Fitting a nanobody to a NIL domain

How does a binder grip a surface where exposed strands mix nonpolar side chains with long, charged ones? That is the problem posed by this site on a NIL domain-containing protein from Chloroflexota. Covering nonpolar groups is favourable, but covering a charge is costly unless it finds a partner.

Target sequence: MFAKTVKEQILRIRVPGDIPYETLFDQIFSKYLLRANLIAVESVQAGTLTELLYGIEFKRGVTPQDFLQELRKLNDNNKIALVRGYHEVDL

Starting nanobody: DVQLVESGGGLVNPGGSLRLSCAASGRTVSSYGMGWFRQAPGKEREFVVAINRRGVSADAVSLEGRFTISRDNAKNTVYLQINSLRPEDTAVYYCASDGAGSSRLLYFDDEYDYWGQGTLVTVSS

Computed backbone of the complex, before any changes:
Amino acid sequence: MFAKTVKEQILRIRVPGDIPYETLFDQIFSKYLLRANLIAVESVQAGTLTELLYGIEFKRGVTPQDFLQELRKLNDNNKIALVRGYHEVDL
Amino acid sequence: DVQLVESGGGLVNPGGSLRLSCAASGRTVSSYGMGWFRQAPGKEREFVVAINRRGVSADAVSLEGRFTISRDNAKNTVYLQINSLRPEDTAVYYCASDGAGSSRLLYFDDEYDYWGQGTLVTVSS
């Protein structure tokens, strides 16, 4: 890619390490997002948690706070960050 | 013995602006990830904004771009510029630094090893 992304919205979310994550958020993503791209998956906290990094684009008219509340129902109260800014993928 | 000391908090009117400072000692701010967090009474500490050692920054979407991090390497100081202040911005603001000097942007408080004492910002209602 020749142009850098200036203000991509990034979701970083932790879930328990023993649950299948690939479709966990599909219903919530389809309700709130135009796009979700899984950028990275990492095992953290000595394998007790899986950390997922998504690049996302919200649908018009949705509220990011409602989106975060829905995610909290599924991630077992683990950490979530929704951020904006120029981002480097951490590998 | 890394120390971070926040300053610049106080009482401000809604719609105003405020700049917080984080003076660092025991490390060079340009060589580590630095971040700002805040904690309102009765709430969990939340991410505000971070900058990595390469000068790349990211901010929480919920704050609508009103918060900007910068640094002055000559003064070994990191700043938080807060604009368009609202009563819900009332909180203790903390400066934090990572332990390993990661090139990543760090969004979670458990990724930071050194913390200041915090400075209180009160926005009148």

Calculation, not experiment, supplies every structure here and every verdict on whether binding rises, falls or holds. Numbering is sequential along each chain rather than by an antibody scheme. Each trial edits the baseline, the best design so far. Edited residues are always the binder's, and the residues they touch are the target's.

Trial 1 changes alanine 58 to asparagine and aspartate 59 to glutamate in CDR2. Ala58 rests on Val83, while Asp59 holds Arg84 through a salt bridge and a backbone hydrogen bond. Do the edits leave binding unchanged?

Result: No, predicted binding goes down. No reliable pose emerges, so contacts cannot explain the loss.

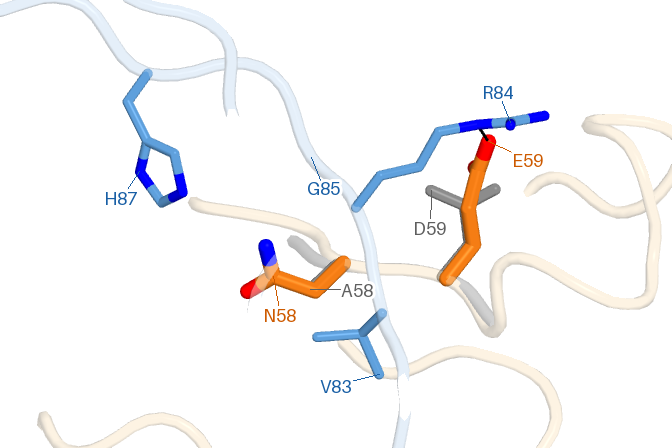
Alanine 58 to asparagine and aspartate 59 to glutamate near Val83 and Arg84, with old side chains gray, new ones orange and target residues blue. Here and below, any dashes link polar atoms that lie close in one sampled model; only those that persist from model to model count as bonds in the text.

Trial 2 changes aspartate 59 to asparagine and, in CDR3, phenylalanine 108 to tyrosine. Asp59 pairs with Arg84, and Phe108 lies against Arg12, Arg14, Lys79, Ile80 and Ala81. What happens to the bound state?

Result: It is predicted to be greatly destabilised. The pose is again uncertain, and either the lost charge or the added hydroxyl could be responsible.

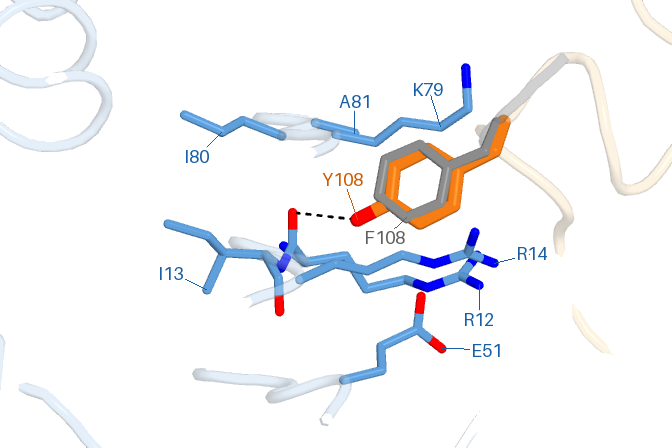
Phenylalanine 108 to tyrosine among target Arg12, Arg14, Lys79 and Ala81.

Trial 3 changes tyrosine 107 to serine in CDR3, where the ring covers Arg12, Ala81 and Val83. How does this variant stack up against the baseline?

Result: Ahead in predicted binding, so it becomes the baseline. Ser107 hydrogen bonds to Arg12, and binder Glu111 no longer sits near the like charge of target Glu51. A small polar group probably suits this spot better than a bulky ring.

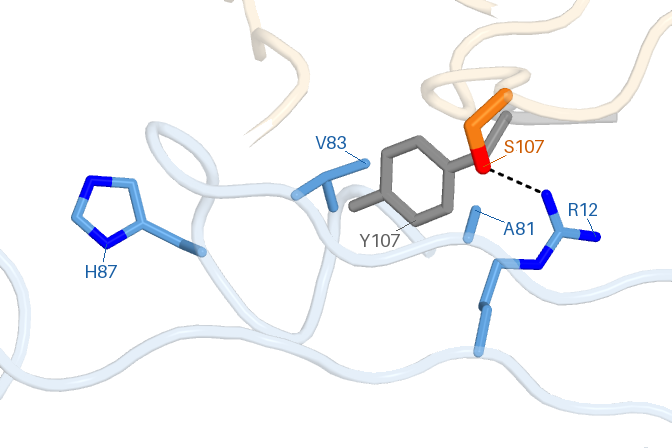
Tyrosine 107 to serine beside target Arg12, Ala81 and Val83.

Trial 4 changes phenylalanine 108 to tyrosine and aspartate 110 to glutamine. Phe108 sits between Arg12 and Lys79, and Asp110 forms a salt bridge with Arg14. Is binding preserved?

Result: No, computed binding drops sharply. Tyr108 keeps the packing and hydrogen bonds to the Arg12 backbone, but Gln110 only grazes Lys79. The missing salt bridge is a plausible cause, though the tyrosine may share the blame.

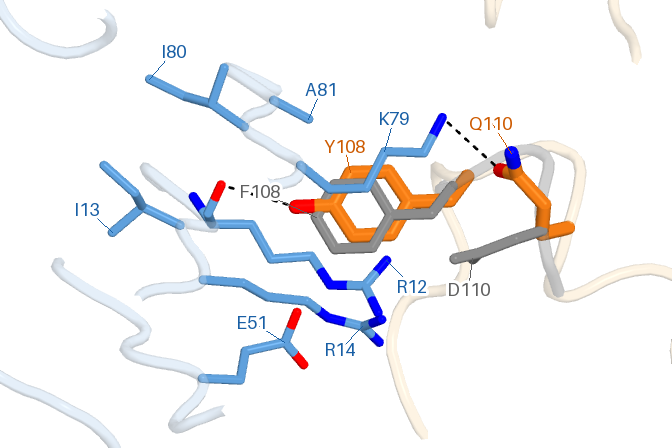
Phenylalanine 108 to tyrosine and aspartate 110 to glutamine near target Arg12, Arg14 and Lys79.

Trial 5 changes arginine 54 to lysine in CDR2 and leucine 105 to proline in CDR3. Arg54 brushes Asp90, and Leu105 leans on Tyr86. How is the bound state affected?

Result: It is essentially unaltered in the prediction, and the baseline stays. Lys54 has no lasting contact, while Pro105 keeps Tyr86 and adds packing and a backbone hydrogen bond with Arg12. Small gains and losses may cancel.

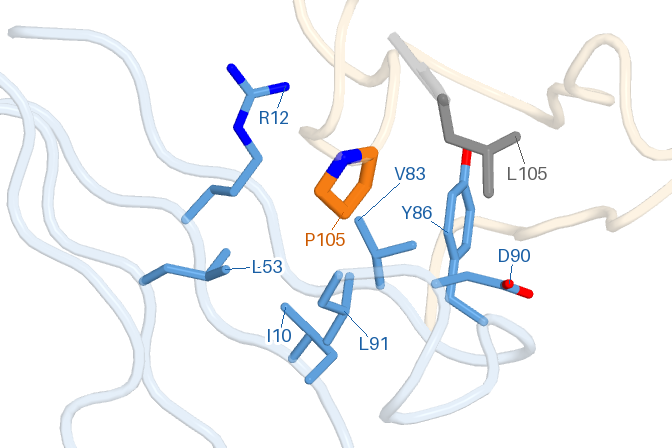
Leucine 105 to proline near target Arg12, Leu53 and Tyr86.

Trial 6 changes valine 56 to asparagine in CDR2 and serine 103 to aspartate in CDR3. Val56 touches Tyr86 and Asp90, and Ser103 has no stable partner. Where does the variant stand against the baseline?

Result: Ahead, as modelled, and both edits carry forward. Asn56 lies against His87 and hydrogen bonds to Asp90, Asp103 just reaches Asp90, and binder Arg54 now meets Val89. An amide likely suits the target's carboxylate better than valine does, although neither edit is tested alone.

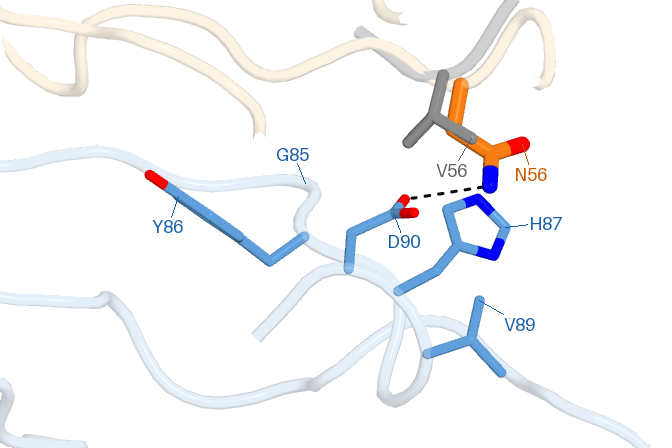
Valine 56 to asparagine beside target Tyr86, His87 and Asp90.

Trial 7 changes serine 57 to tyrosine in CDR2 and serine 107 to alanine. Ser57 skims Gly85, and Ser107 hydrogen bonds to Arg12. Does binding stay the same?

Result: No, it is predicted to fall. Tyr57 gains packing and a backbone hydrogen bond with Tyr86, but Ala107 has no hydroxyl to offer Arg12, and binder Arg54 and Asn56 lose their bonds to Asp90. The polar losses apparently outweigh the gain.

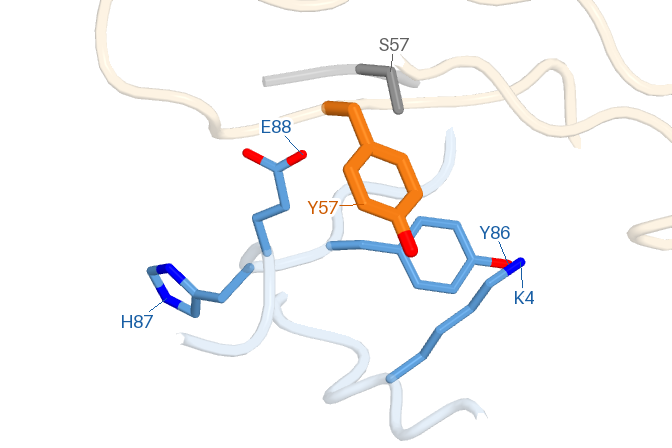
Serine 57 to tyrosine near target Tyr86, His87 and Glu88.

Trial 8 changes alanine 58 to tyrosine and, in CDR3, leucine 106 to isoleucine. Ala58 now rests on Tyr86, and Leu106 hardly reaches Arg12. How would you characterise the impact on the bound state?

Result: The modelled complex is strongly destabilised. Ile106 remains marginal, Tyr58 lies against Ile10, Val83 and Gly85, and binder Asn52 and Arg54 let go of Asp90. The large ring may push CDR2 out of position.

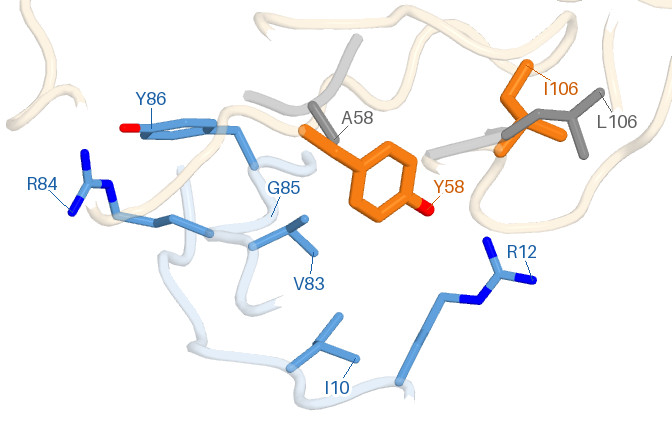
Alanine 58 to tyrosine and leucine 106 to isoleucine near target Ile10, Arg12, Val83 and Tyr86.

Trial 9 changes glycine 33 to alanine at a CDR1 position with no consistent target contact. How does the variant compare with the baseline?

Result: Roughly level in predicted binding, so the edit is not kept. Ala33 also stays clear of the target, which probably explains the indifference.

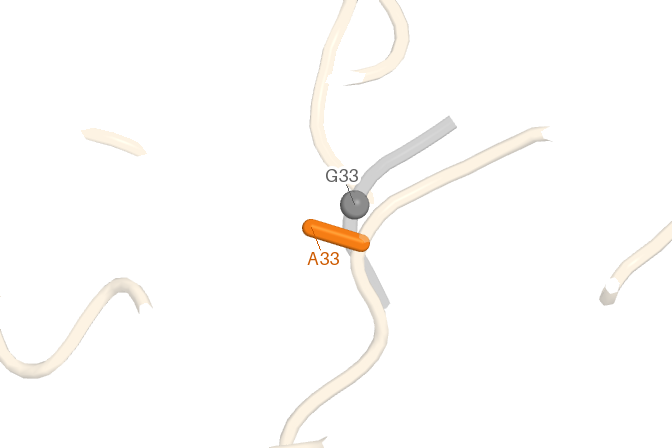
Glycine 33 to alanine, with no target residue near enough to draw.

Trial 10 changes phenylalanine 108 to leucine and aspartate 109 to glutamate. Phe108 spans Arg12, Arg14 and Lys79 to Ala81, and Asp109 forms a salt bridge with Lys79. Do the edits leave binding unchanged?

Result: No, computed binding goes down. Leu108 reaches only the two arginines, and Glu109 loses the salt bridge despite keeping its charge. Shape and length seem to matter as well as chemical class.

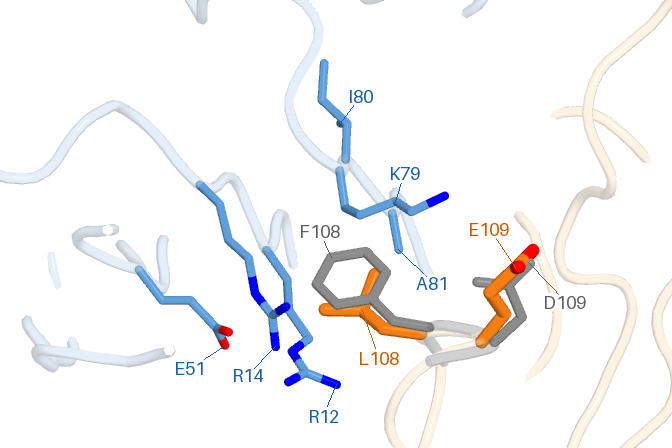
Phenylalanine 108 to leucine and aspartate 109 to glutamate near target Arg12, Arg14 and Lys79.

Trial 11 changes serine 31 to aspartate in CDR1, where the serine has no regular contact with the target. What does this do to the bound state?

Result: Its predicted stability is about the same, and the baseline stands. Asp31 finds no partner, so the new charge is presumably too remote to matter.

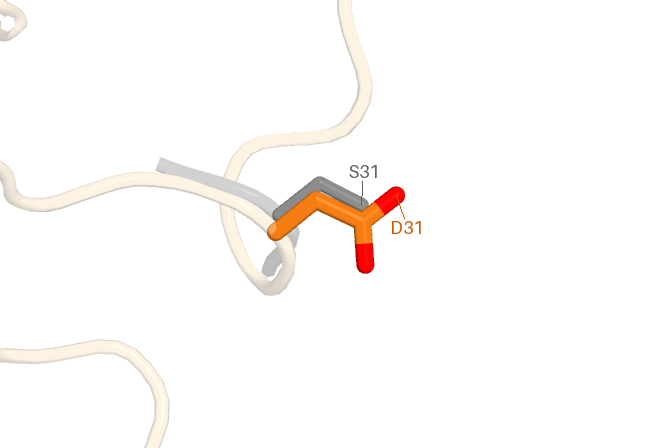
Serine 31 to aspartate, with no target residue close enough to show.

Trial 12 changes arginine 104 to leucine and serine 107 to asparagine, both in CDR3. Arg104 bridges to Glu42 and Glu51 while close to the like-charged Arg12, which Ser107 hydrogen bonds to. How does the variant stack up?

Result: Far behind the baseline in the prediction. Leu104 loses contact, Asn107 keeps the hydrogen bond and presses on Ala81 and Val83, and CDR2 loses its bonds to Asp90. Either the lost charge or the extra bulk could shift the binder.

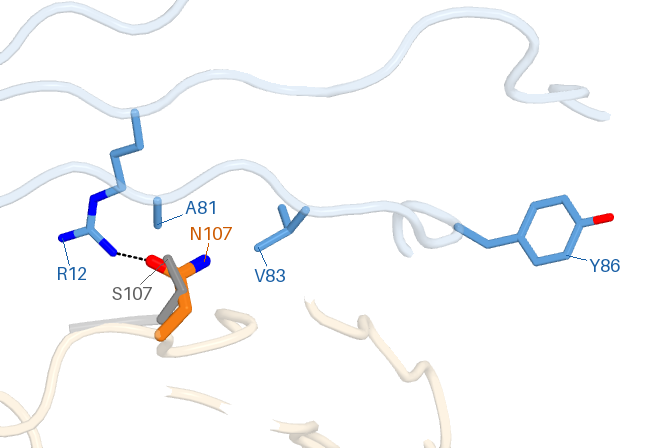
Serine 107 to asparagine beside target Arg12, Ala81 and Val83.

Trial 13 changes phenylalanine 108 to glutamine, replacing the ring that lies across Arg12, Arg14, Lys79, Ile80 and Ala81. Does binding hold steady?

Result: No, predicted binding falls steeply. Gln108 packs only against Arg14 and hydrogen bonds to Glu51, which loses its salt bridge with binder Arg104. This single edit suggests that one polar bond cannot replace a broad nonpolar face.

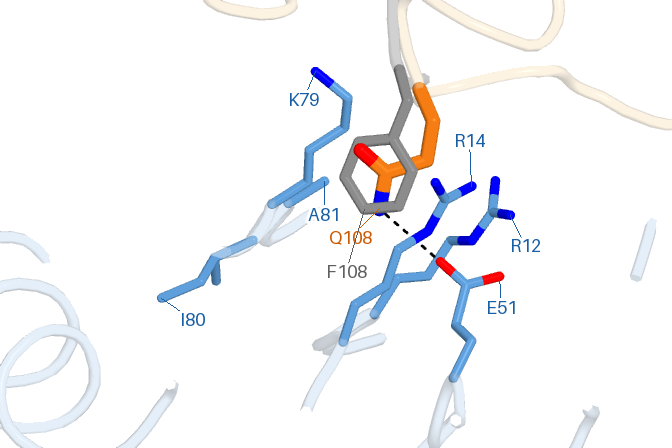
Phenylalanine 108 to glutamine near target Arg12, Arg14 and Glu51.

Trial 14 changes leucine 105 to phenylalanine and phenylalanine 108 to leucine. Leu105 touches Tyr86 and Asp90, with a backbone hydrogen bond to the former, and Phe108 covers the patch from Arg12 to Lys79. How does the bound state respond?

Result: It is destabilised in the model. Phe105 stays on Tyr86 but moves its backbone bond to Arg12, and Leu108 again reaches only the arginines. A ring at 105 apparently cannot make up for losing the one at 108.

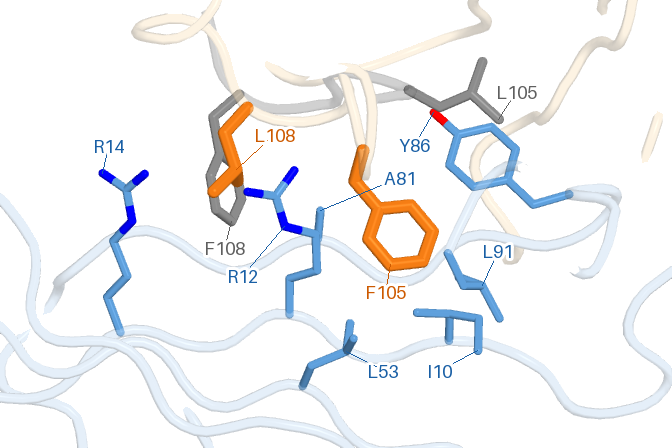
Leucine 105 to phenylalanine and phenylalanine 108 to leucine near target Arg12, Arg14 and Tyr86.

Trial 15 changes serine 107 to lysine, replacing the hydroxyl bonded to Arg12. Where does this variant rank against the baseline?

Result: Far behind in computed binding. Lys107 scarcely touches Arg12, binder Leu106 moves in against it, and binder Ala58 and Leu105 lose their packing with Tyr86. A long cation probably fits poorly beside an arginine.

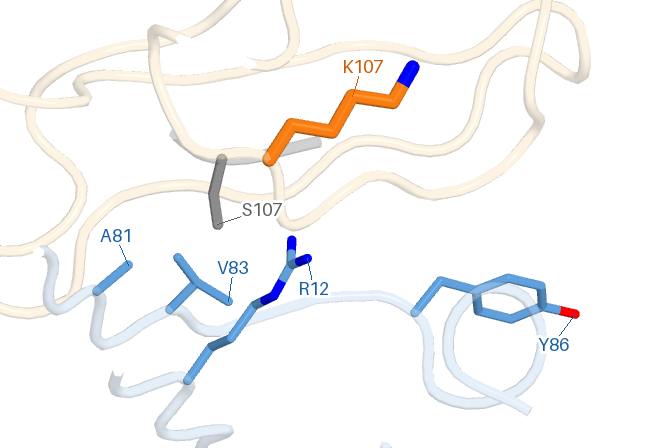
Serine 107 to lysine near target Arg12, Val83 and Tyr86.

Trial 16 changes aspartate 109 to tryptophan and aspartate 110 to tryptophan. Asp109 pairs with Lys79, and Asp110 pairs with Arg14 and hydrogen bonds to Gln45. Is binding unchanged?

Result: No, it is predicted to be much weaker. There is no trustworthy pose to inspect, but two bulky rings would presumably leave the target's positive charges without counterions.

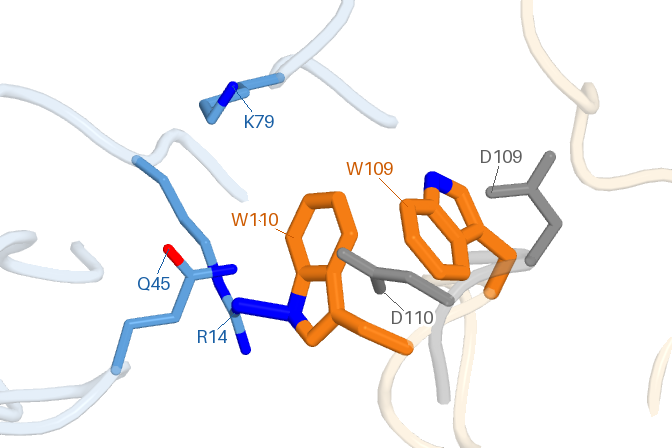
Aspartate 109 to tryptophan and aspartate 110 to tryptophan near target Arg14, Gln45 and Lys79.

Trial 17 changes serine 102 to alanine and aspartate 103 to serine in CDR3. Ser102 has no settled contact, and Asp103 grazes Asp90. What is the effect on the bound state?

Result: It is predicted to be stabilised, and both edits are kept. Neither new residue holds a contact, but binder Leu105 gains Arg12 and Leu53, Ser107 bonds to Tyr86, and Arg104 leaves target Arg12 and Glu51. Easing repulsion near Asp90 may let the loop resettle, though the edits cannot be separated.

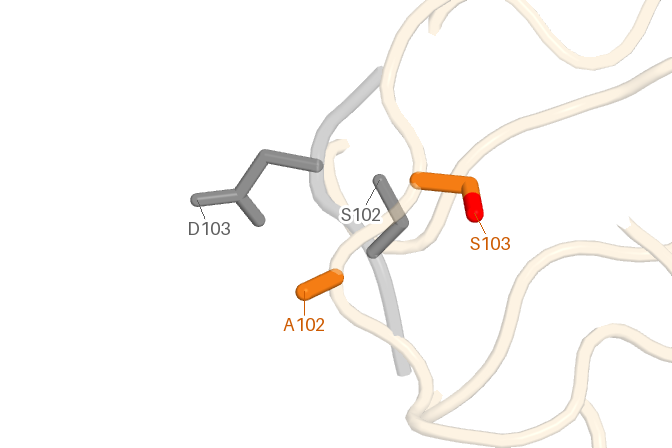
Serine 102 to alanine and aspartate 103 to serine, with the old binder laid onto the new pose and no target residue near enough to draw.

This design is the overall best, predicted to bind far better than the start and with a confidently modelled interface. It carries valine 56 to asparagine, serine 102 to alanine and tyrosine 107 to serine, with position 103 back at its original serine.

Final nanobody: DVQLVESGGGLVNPGGSLRLSCAASGRTVSSYGMGWFRQAPGKEREFVVAINRRGNSADAVSLEGRFTISRDNAKNTVYLQINSLRPEDTAVYYCASDGAGASRLLSFDDEYDYWGQGTLVTVSS

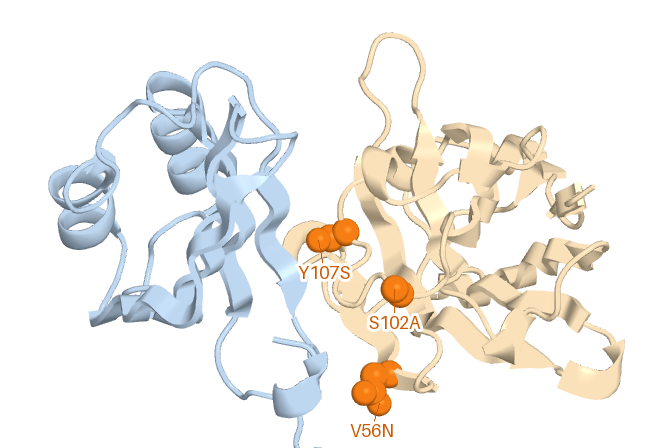
The final complex, with the target pale blue, the binder pale orange and side chains that differ from the start as orange spheres.

What, then, does this target want? The predictions favour phenylalanine at binder position 108, lying across target Arg12, Arg14 and Lys79 to Ala81, and a small hydroxyl at 107 for Arg12 and Tyr86. They favour acids facing the target's cations: binder Asp59 for Arg84, Asp109 for Lys79, Asp110 for Arg14 and Glu111 for Arg12. Target Asp90 is best served by donors, here binder Asn52, Arg54, Asn56 and Arg104. Nonpolar support comes from binder Leu105 on Leu53 and Tyr86, and from framework Phe47 and Val61 on Val83, with Val61 also pairing its backbone with Leu82.

The predictions argue against replacing Phe108 or putting a large or positive side chain at 107. On the weaker evidence of paired edits, they also discourage enlarging Ala58 and lengthening or neutralising the binder's interface aspartates. The small CDR1 edits tried offer no predicted gain.